Side-chain replacements in a nanobody against Deinococcus acyl-CoA-binding protein

The nanobody covers a surface of Deinococcus acyl-CoA-binding protein formed by several helices and a glycine-rich loop. All structures and outcomes here are computed, and none has been tested in the laboratory.

Target sequence: MTSDIQAAFVRAQQDAQTLSKKPSNDVMLRLYALYKQGSGGDAGTERPGGFDFVGAAKYDAWDALRGKSTEDAQREYIELVRSLQAGS

Starting nanobody: QVQLAETGGGLVQPGGARTLSCAASESISKFESMGWYRQAPGKPRELVAEILSDGTTNYGDSLKGRFTISRDNAANTVNLQMNNLAPEDTALYYCNAARKDHPFINDYWGQGTQVTVSS

The predicted pose of the binder on its target:
Amino acid sequence: MTSDIQAAFVRAQQDAQTLSKKPSNDVMLRLYALYKQGSGGDAGTERPGGFDFVGAAKYDAWDALRGKSTEDAQREYIELVRSLQAGS
Amino acid sequence: QVQLAETGGGLVQPGGARTLSCAASESISKFESMGWYRQAPGKPRELVAEILSDGTTNYGDSLKGRFTISRDNAANTVNLQMNNLAPEDTALYYCNAARKDHPFINDYWGQGTQVTVSS
């Protein structure tokens, strides 16, 4: 039932904010990208300006998920958060 | 806590136009992006339009240049001009804002405003 996945996605978002150990930068970008893909689908086609390195990295990570369904992104987000909780 | 308030929804005839407005409770200059998403019944939420902090704009592919997003700093709003509306544009339209300062801060979402296109 899709509502069960969406409820778990919302809970995982809350759990990610309370992780006891800060994930690596790569894992943080993946969490961000999966959140964006799971919340609103594909990134827009226009990349932010080249001198905003943090914004460009966030966009690139999100854009790499292009074509992934929102449900799959939500599942991957949930599983990633759970694995981070178990490793703490 | 940022609050986003959408206005401008309602019933519109095919071929008509409508402007949606999103007012933010904080200065819109603080966001890395603001924009509009929409969700039709039974479909996932999808990008309609967004404007990034550097002024770059993005639009959803299904919109084919019929929609224009703009930022009004004086009114502290982000506006969506929708032209040549069709029944396929019927959806709940959500304002969205992302902040610059933290990758784990979830986006802010409005409650949504309904746009219904029917003859």

Nanobody numbering is sequential and follows no antibody scheme. Initially, CDR2 lies along the target loop from Gly44 to Gly49, CDR3 meets the helices around target Met28, Tyr35 and Lys36, and CDR1 reaches target Lys58. Each step modifies the best design so far, called the template, and is ranked against it.

1. With histidine in place of Leu52 in CDR2, the design ranks higher and becomes the template. Both side chains rest on target Pro48, though a flat ring may suit the proline better. Elsewhere, binder Tyr37 gains a hydrogen bond to target Lys36 and binder Asn106 loses one to target Gln13, so the cause is uncertain.

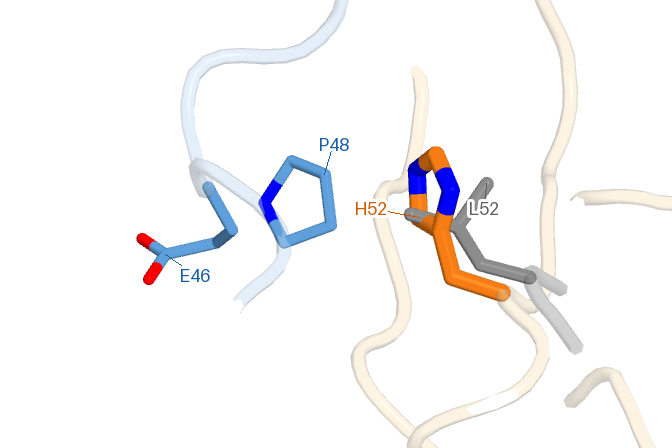
Histidine in place of Leu52 near target Glu46 and Pro48, with the old side chain gray, the new one orange and target residues blue. These views use one predicted model apiece and draw its polar contacts as dashes; the discussion ignores those that don't recur across predictions.

2. Phenylalanine in place of Asn96 in CDR3 ranks far lower. The asparagine only grazes target Lys36, and the variant cannot be placed reliably on the target. There may be no room for a ring at the base of this loop.

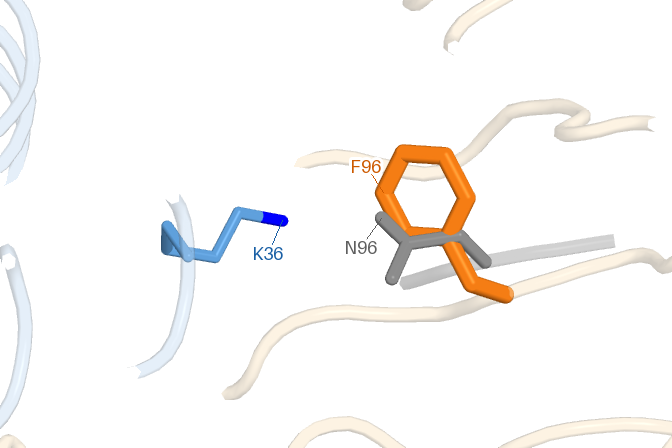
Phenylalanine in place of Asn96, with target Lys36.

3. Isoleucine in place of Glu50 and valine in place of Thr56, both in CDR2, together rank far lower. In the template, the glutamate brushes target Gly44 and Trp62, while the threonine lies against target Glu46 and Pro48. No dependable binding geometry emerges, and losing either polar group could be responsible.

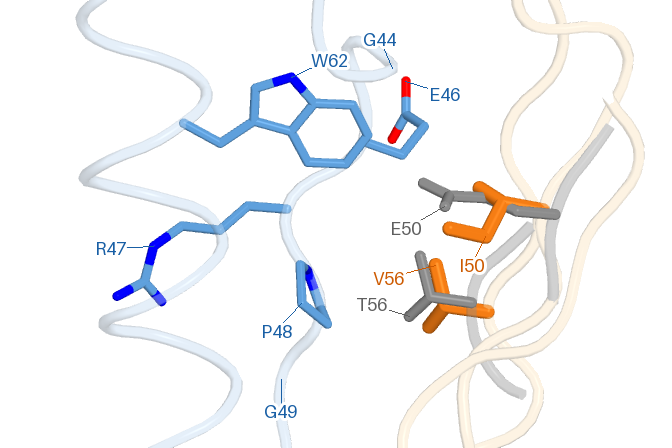
Isoleucine in place of Glu50 and valine in place of Thr56, overlaid on the template near target Gly44, Glu46, Pro48 and Trp62.

4. A variant with glutamine in place of Thr56 and threonine in place of CDR3's Ala98 ranks far lower. The glutamine keeps target Pro48 and bonds to the target Gly49 backbone, but leaves target Glu46. Binder position 98 merely trades faint contacts. The nanobody shifts and its His52 comes off the proline, which the new bond apparently cannot offset.

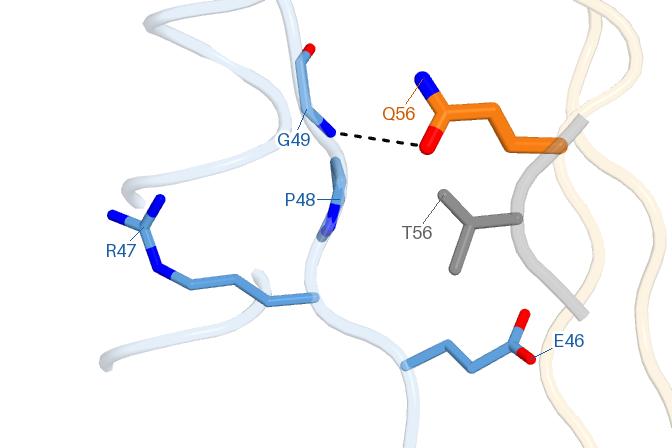
Glutamine in place of Thr56, with target Glu46, Pro48 and Gly49.

5. Asparagine in place of Thr56, on its own, ranks far lower. Packing against target Glu46 and Pro48 gives way to glancing contact with target Pro48 and Gly49, and binder His52 again loses its seat as the nanobody moves. Threonine's compact, branched shape probably helps hold CDR2 against this loop.

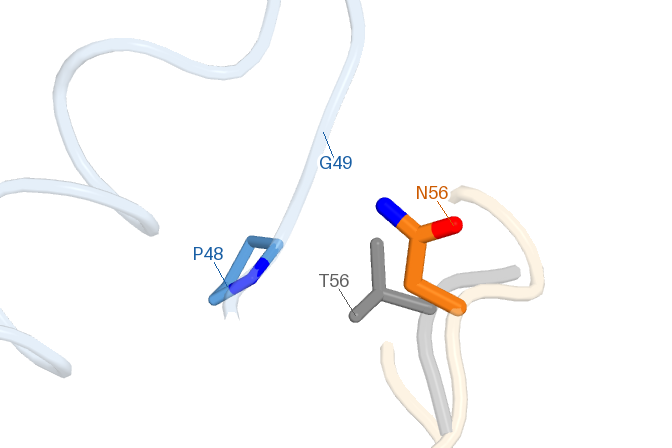
Asparagine in place of Thr56, superimposed beside target Pro48 and Gly49.

6. Tyrosine in place of Phe104 in CDR3 ranks about level, and the template stays. The ring keeps its contact with target Met28 but loses target Leu29. The added hydroxyl appears to offer nothing on this nonpolar patch.

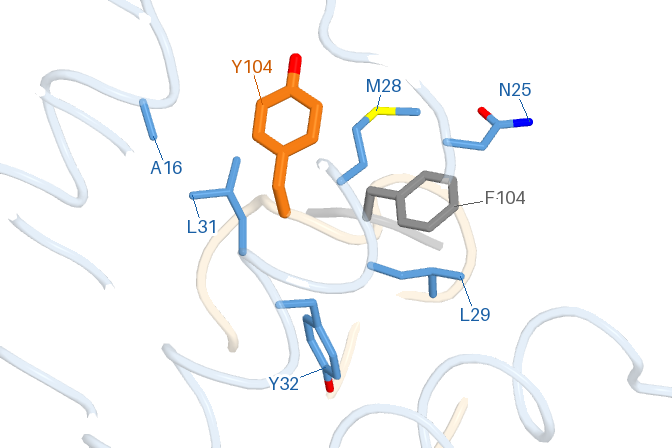
Tyrosine in place of Phe104, with target Met28, Leu29 and Tyr32.

7. Asparagine in place of Glu32 in CDR1, combined with valine in place of Asn106 in CDR3, ranks higher, and both are carried forward. The new asparagine still touches target Gly55 but removes a negative charge near target Asp52, plausibly easing repulsion. The valine retains the packing on target Tyr35, while neighboring binder Ile105 gains target Ala16, Met28 and Leu31. Neither replacement can be credited alone.

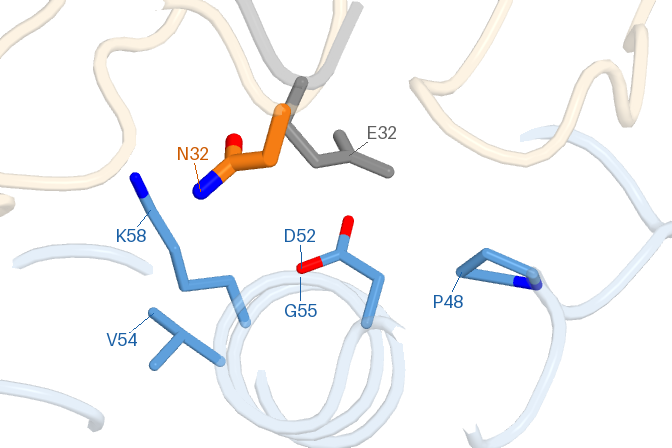
Asparagine in place of Glu32, with target Asp52, Gly55 and Lys58.

8. With glycine in place of Asn32 and valine in place of Phe104, the design ranks far lower. Glycine gives up target Gly55 and finds no lasting partner. Valine only skims target Ala16, whereas the ring lay against target Met28, Leu29 and Lys58. The nanobody shifts, its Thr56 loses its packing, and the smaller side chains seem unable to fill the interface.

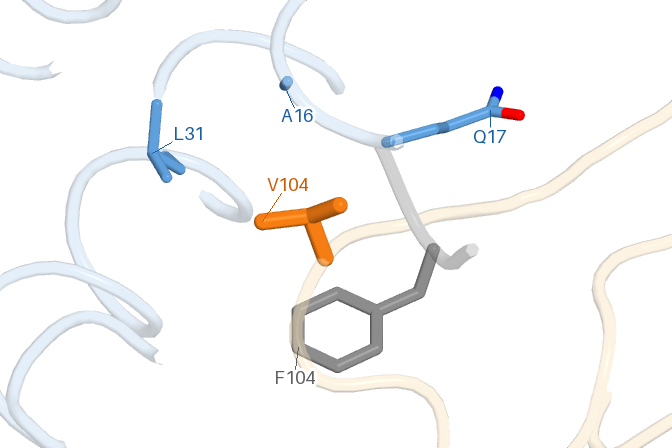
Valine in place of Phe104, superimposed beside target Ala16, Gln17 and Leu31.

9. Glutamine in place of Asn32 and tryptophan in place of Phe104 rank higher, giving a new template. Glutamine, one carbon longer, keeps target Gly55 and adds hydrogen bonds to target Asp52 and Lys58. Tryptophan retains the phenylalanine's partners and also covers target Tyr32 and Val54, while its backbone bonds to target Lys58. Both the longer reach and the broader ring may contribute.

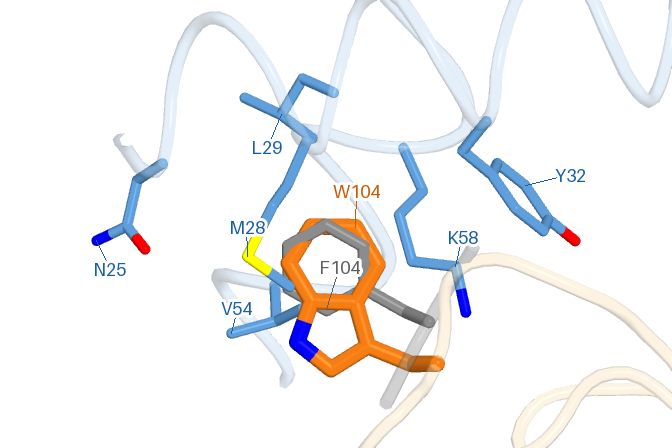
Tryptophan in place of Phe104, with target Met28, Leu29, Tyr32, Val54 and Lys58.

10. Leucine in place of CDR2's Asp54, together with tyrosine in place of Asn96, ranks far lower. Leucine cannot reproduce the aspartate's hydrogen bond to the target Gly49 backbone, and tyrosine again puts a ring where asparagine scarcely reaches target Lys36. The variant has no trustworthy placement, so the two effects remain unresolved.

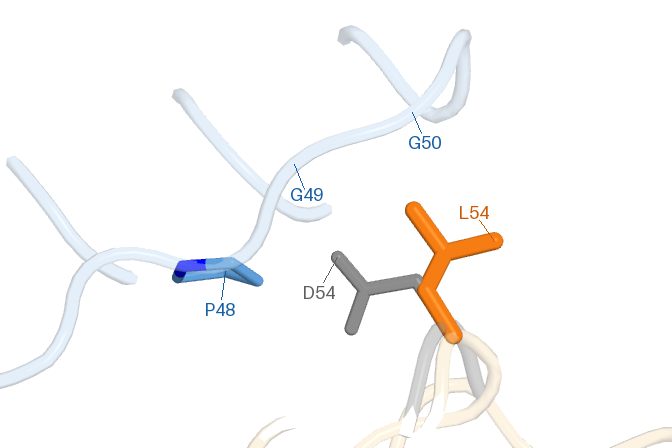
Leucine in place of Asp54, overlaid on the template near target Pro48, Gly49 and Gly50.

11. The pairing of isoleucine in place of Asp54 with leucine in place of Trp104 ranks far lower. Isoleucine exchanges the bond to target Gly49 for contact with target Asp52, a poor partner for a hydrocarbon. Leucine touches only target Met28 and Leu31, abandoning most of the tryptophan's patch. The nanobody is displaced, perhaps because two anchors weaken at once.

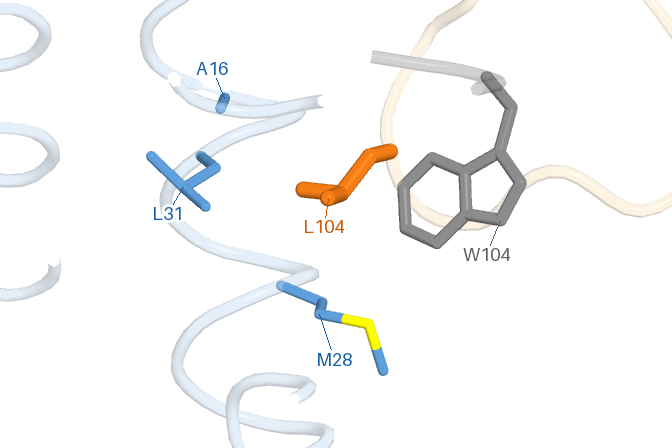
Leucine in place of Trp104, superimposed beside target Ala16, Met28 and Leu31.

12. Tyrosine in place of Glu50 and serine in place of CDR3's Asp107 rank far lower. The aspartate forms a salt bridge with target Lys36, hydrogen-bonds to target Tyr32 and lies against target Tyr35. Serine cannot supply that charge, and tyrosine may crowd the space near target Trp62. The variant finds no convincing position, so both explanations are tentative.

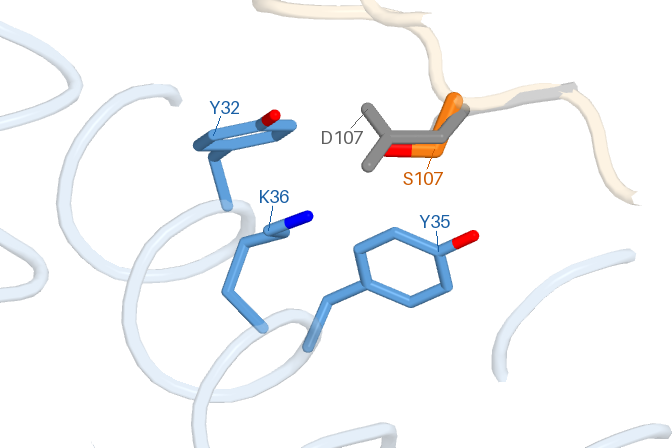
Serine in place of Asp107, overlaid on the template near target Tyr32, Tyr35 and Lys36.

13. With asparagine in place of Gln32 and valine in place of Asp107, the design ranks far lower. The shorter amide keeps its bond to target Lys58 but loses target Asp52. Valine still touches target Tyr35 and gains a backbone bond to target Gln13, yet forfeits the links to target Tyr32 and Lys36. Since asparagine served in an earlier template, the aspartate is plausibly the greater loss.

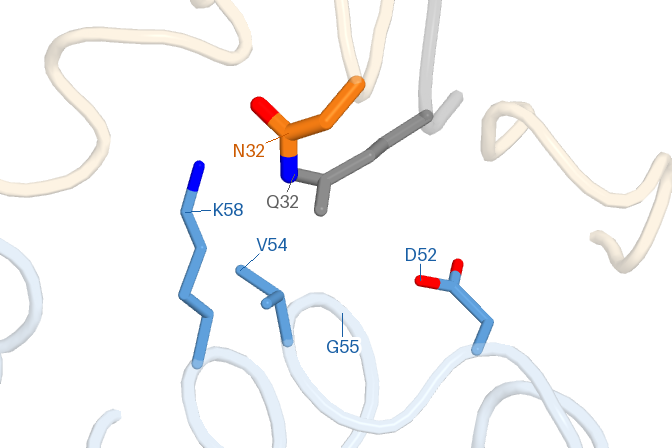
Asparagine in place of Gln32, with target Asp52, Gly55 and Lys58.

14. Proline in place of Ala98 plus tyrosine in place of Asp107 ranks far lower, with no reliable complex predicted. The alanine hardly contacts target Tyr32, but proline could distort the CDR3 backbone. Tyrosine, meanwhile, adds bulk and removes the charge facing target Lys36.

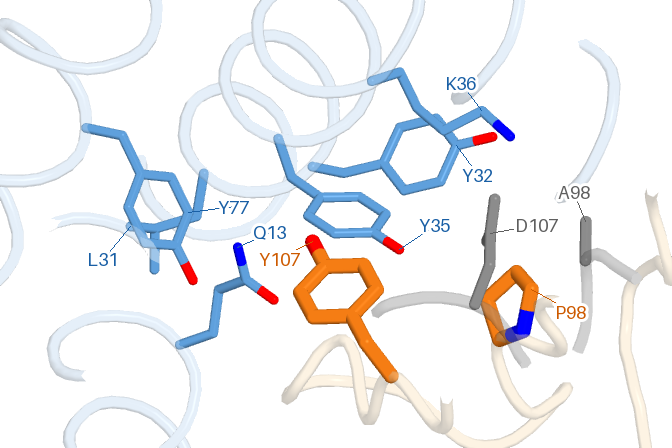
Proline in place of Ala98 and tyrosine in place of Asp107, with target Tyr32, Tyr35 and Lys36.

15. Leucine in place of Asn58 in CDR2 ranks far lower. The asparagine hydrogen-bonds to the backbone of target Thr45 and Glu46. Leucine, similar in size but nonpolar, instead meets target Pro48, Tyr59 and Trp62 in a shifted complex, where binder Gln32 loses both hydrogen bonds. This single replacement suggests that the amide keeps the nanobody aligned on the loop.

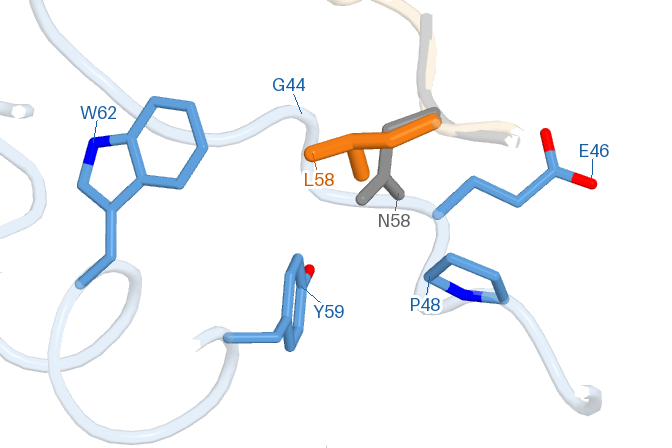
Leucine in place of Asn58, superimposed beside target Glu46, Pro48, Tyr59 and Trp62.

16. A variant carrying phenylalanine in place of Trp104 and histidine in place of Asp107 ranks far lower. Its placement is too uncertain to give contacts. Phenylalanine offers less surface but was tolerated earlier, so suspicion falls mainly on histidine, which lacks the negative charge to pair with target Lys36.

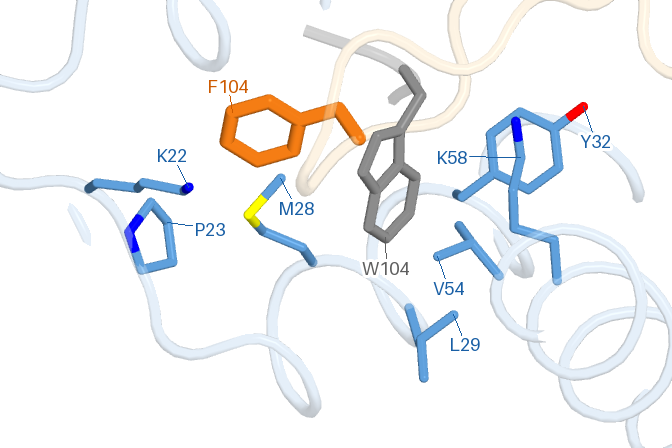
Phenylalanine in place of Trp104, overlaid on the template near target Met28, Leu29, Tyr32 and Val54.

17. Isoleucine in place of Glu50, with glutamine in place of CDR3's Arg99, ranks far lower and yields no well-defined complex. In the template, the glutamate lightly touches target Gly44 and Trp62, and the arginine bonds to target Lys58 through its backbone, as glutamine also could. These contacts do not explain the drop.

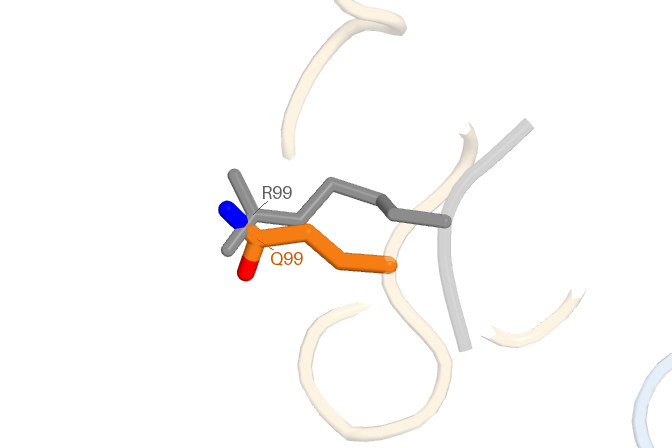
Glutamine in place of Arg99, with no target residue near enough to be drawn.

The best design is the template from step 9, which ranks far higher than the start and has a confidently predicted interface. It carries the replacements Gln32, His52, Trp104 and Val106.

Final nanobody: QVQLAETGGGLVQPGGARTLSCAASESISKFQSMGWYRQAPGKPRELVAEIHSDGTTNYGDSLKGRFTISRDNAANTVNLQMNNLAPEDTALYYCNAARKDHPWIVDYWGQGTQVTVSS

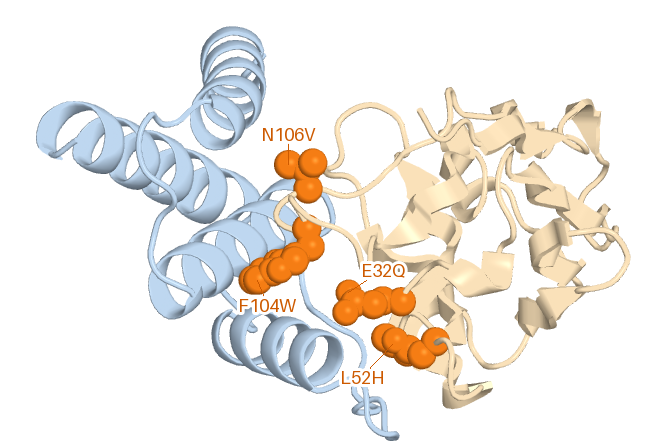
The final complex, with the target pale blue, the binder pale orange and side chains that differ from the start as orange spheres.

On the helices, the predictions favor a large aromatic at binder position 104, covering target Met28, Leu29, Tyr32 and Val54, and aspartate at binder position 107, facing target Tyr32 and Lys36. They also favor a neutral amide at binder position 32 that reaches target Asp52 and Lys58, with binder Val106 against target Tyr35. These preferences rest mostly on paired replacements. Along the target loop, they favor binder His52, Thr56 and Asn58, each supported by a single replacement, and probably binder Asp54: polar side chains that fit against the proline or bond to exposed backbone.

The predictions disfavor nonpolar substitutes for those backbone partners, amides at binder position 56, smaller aliphatic residues at 104 and aromatic rings at 96. Binder Glu50 and Asp107 are best retained, since every variant that changes either ranks far lower, although neither is ever replaced alone.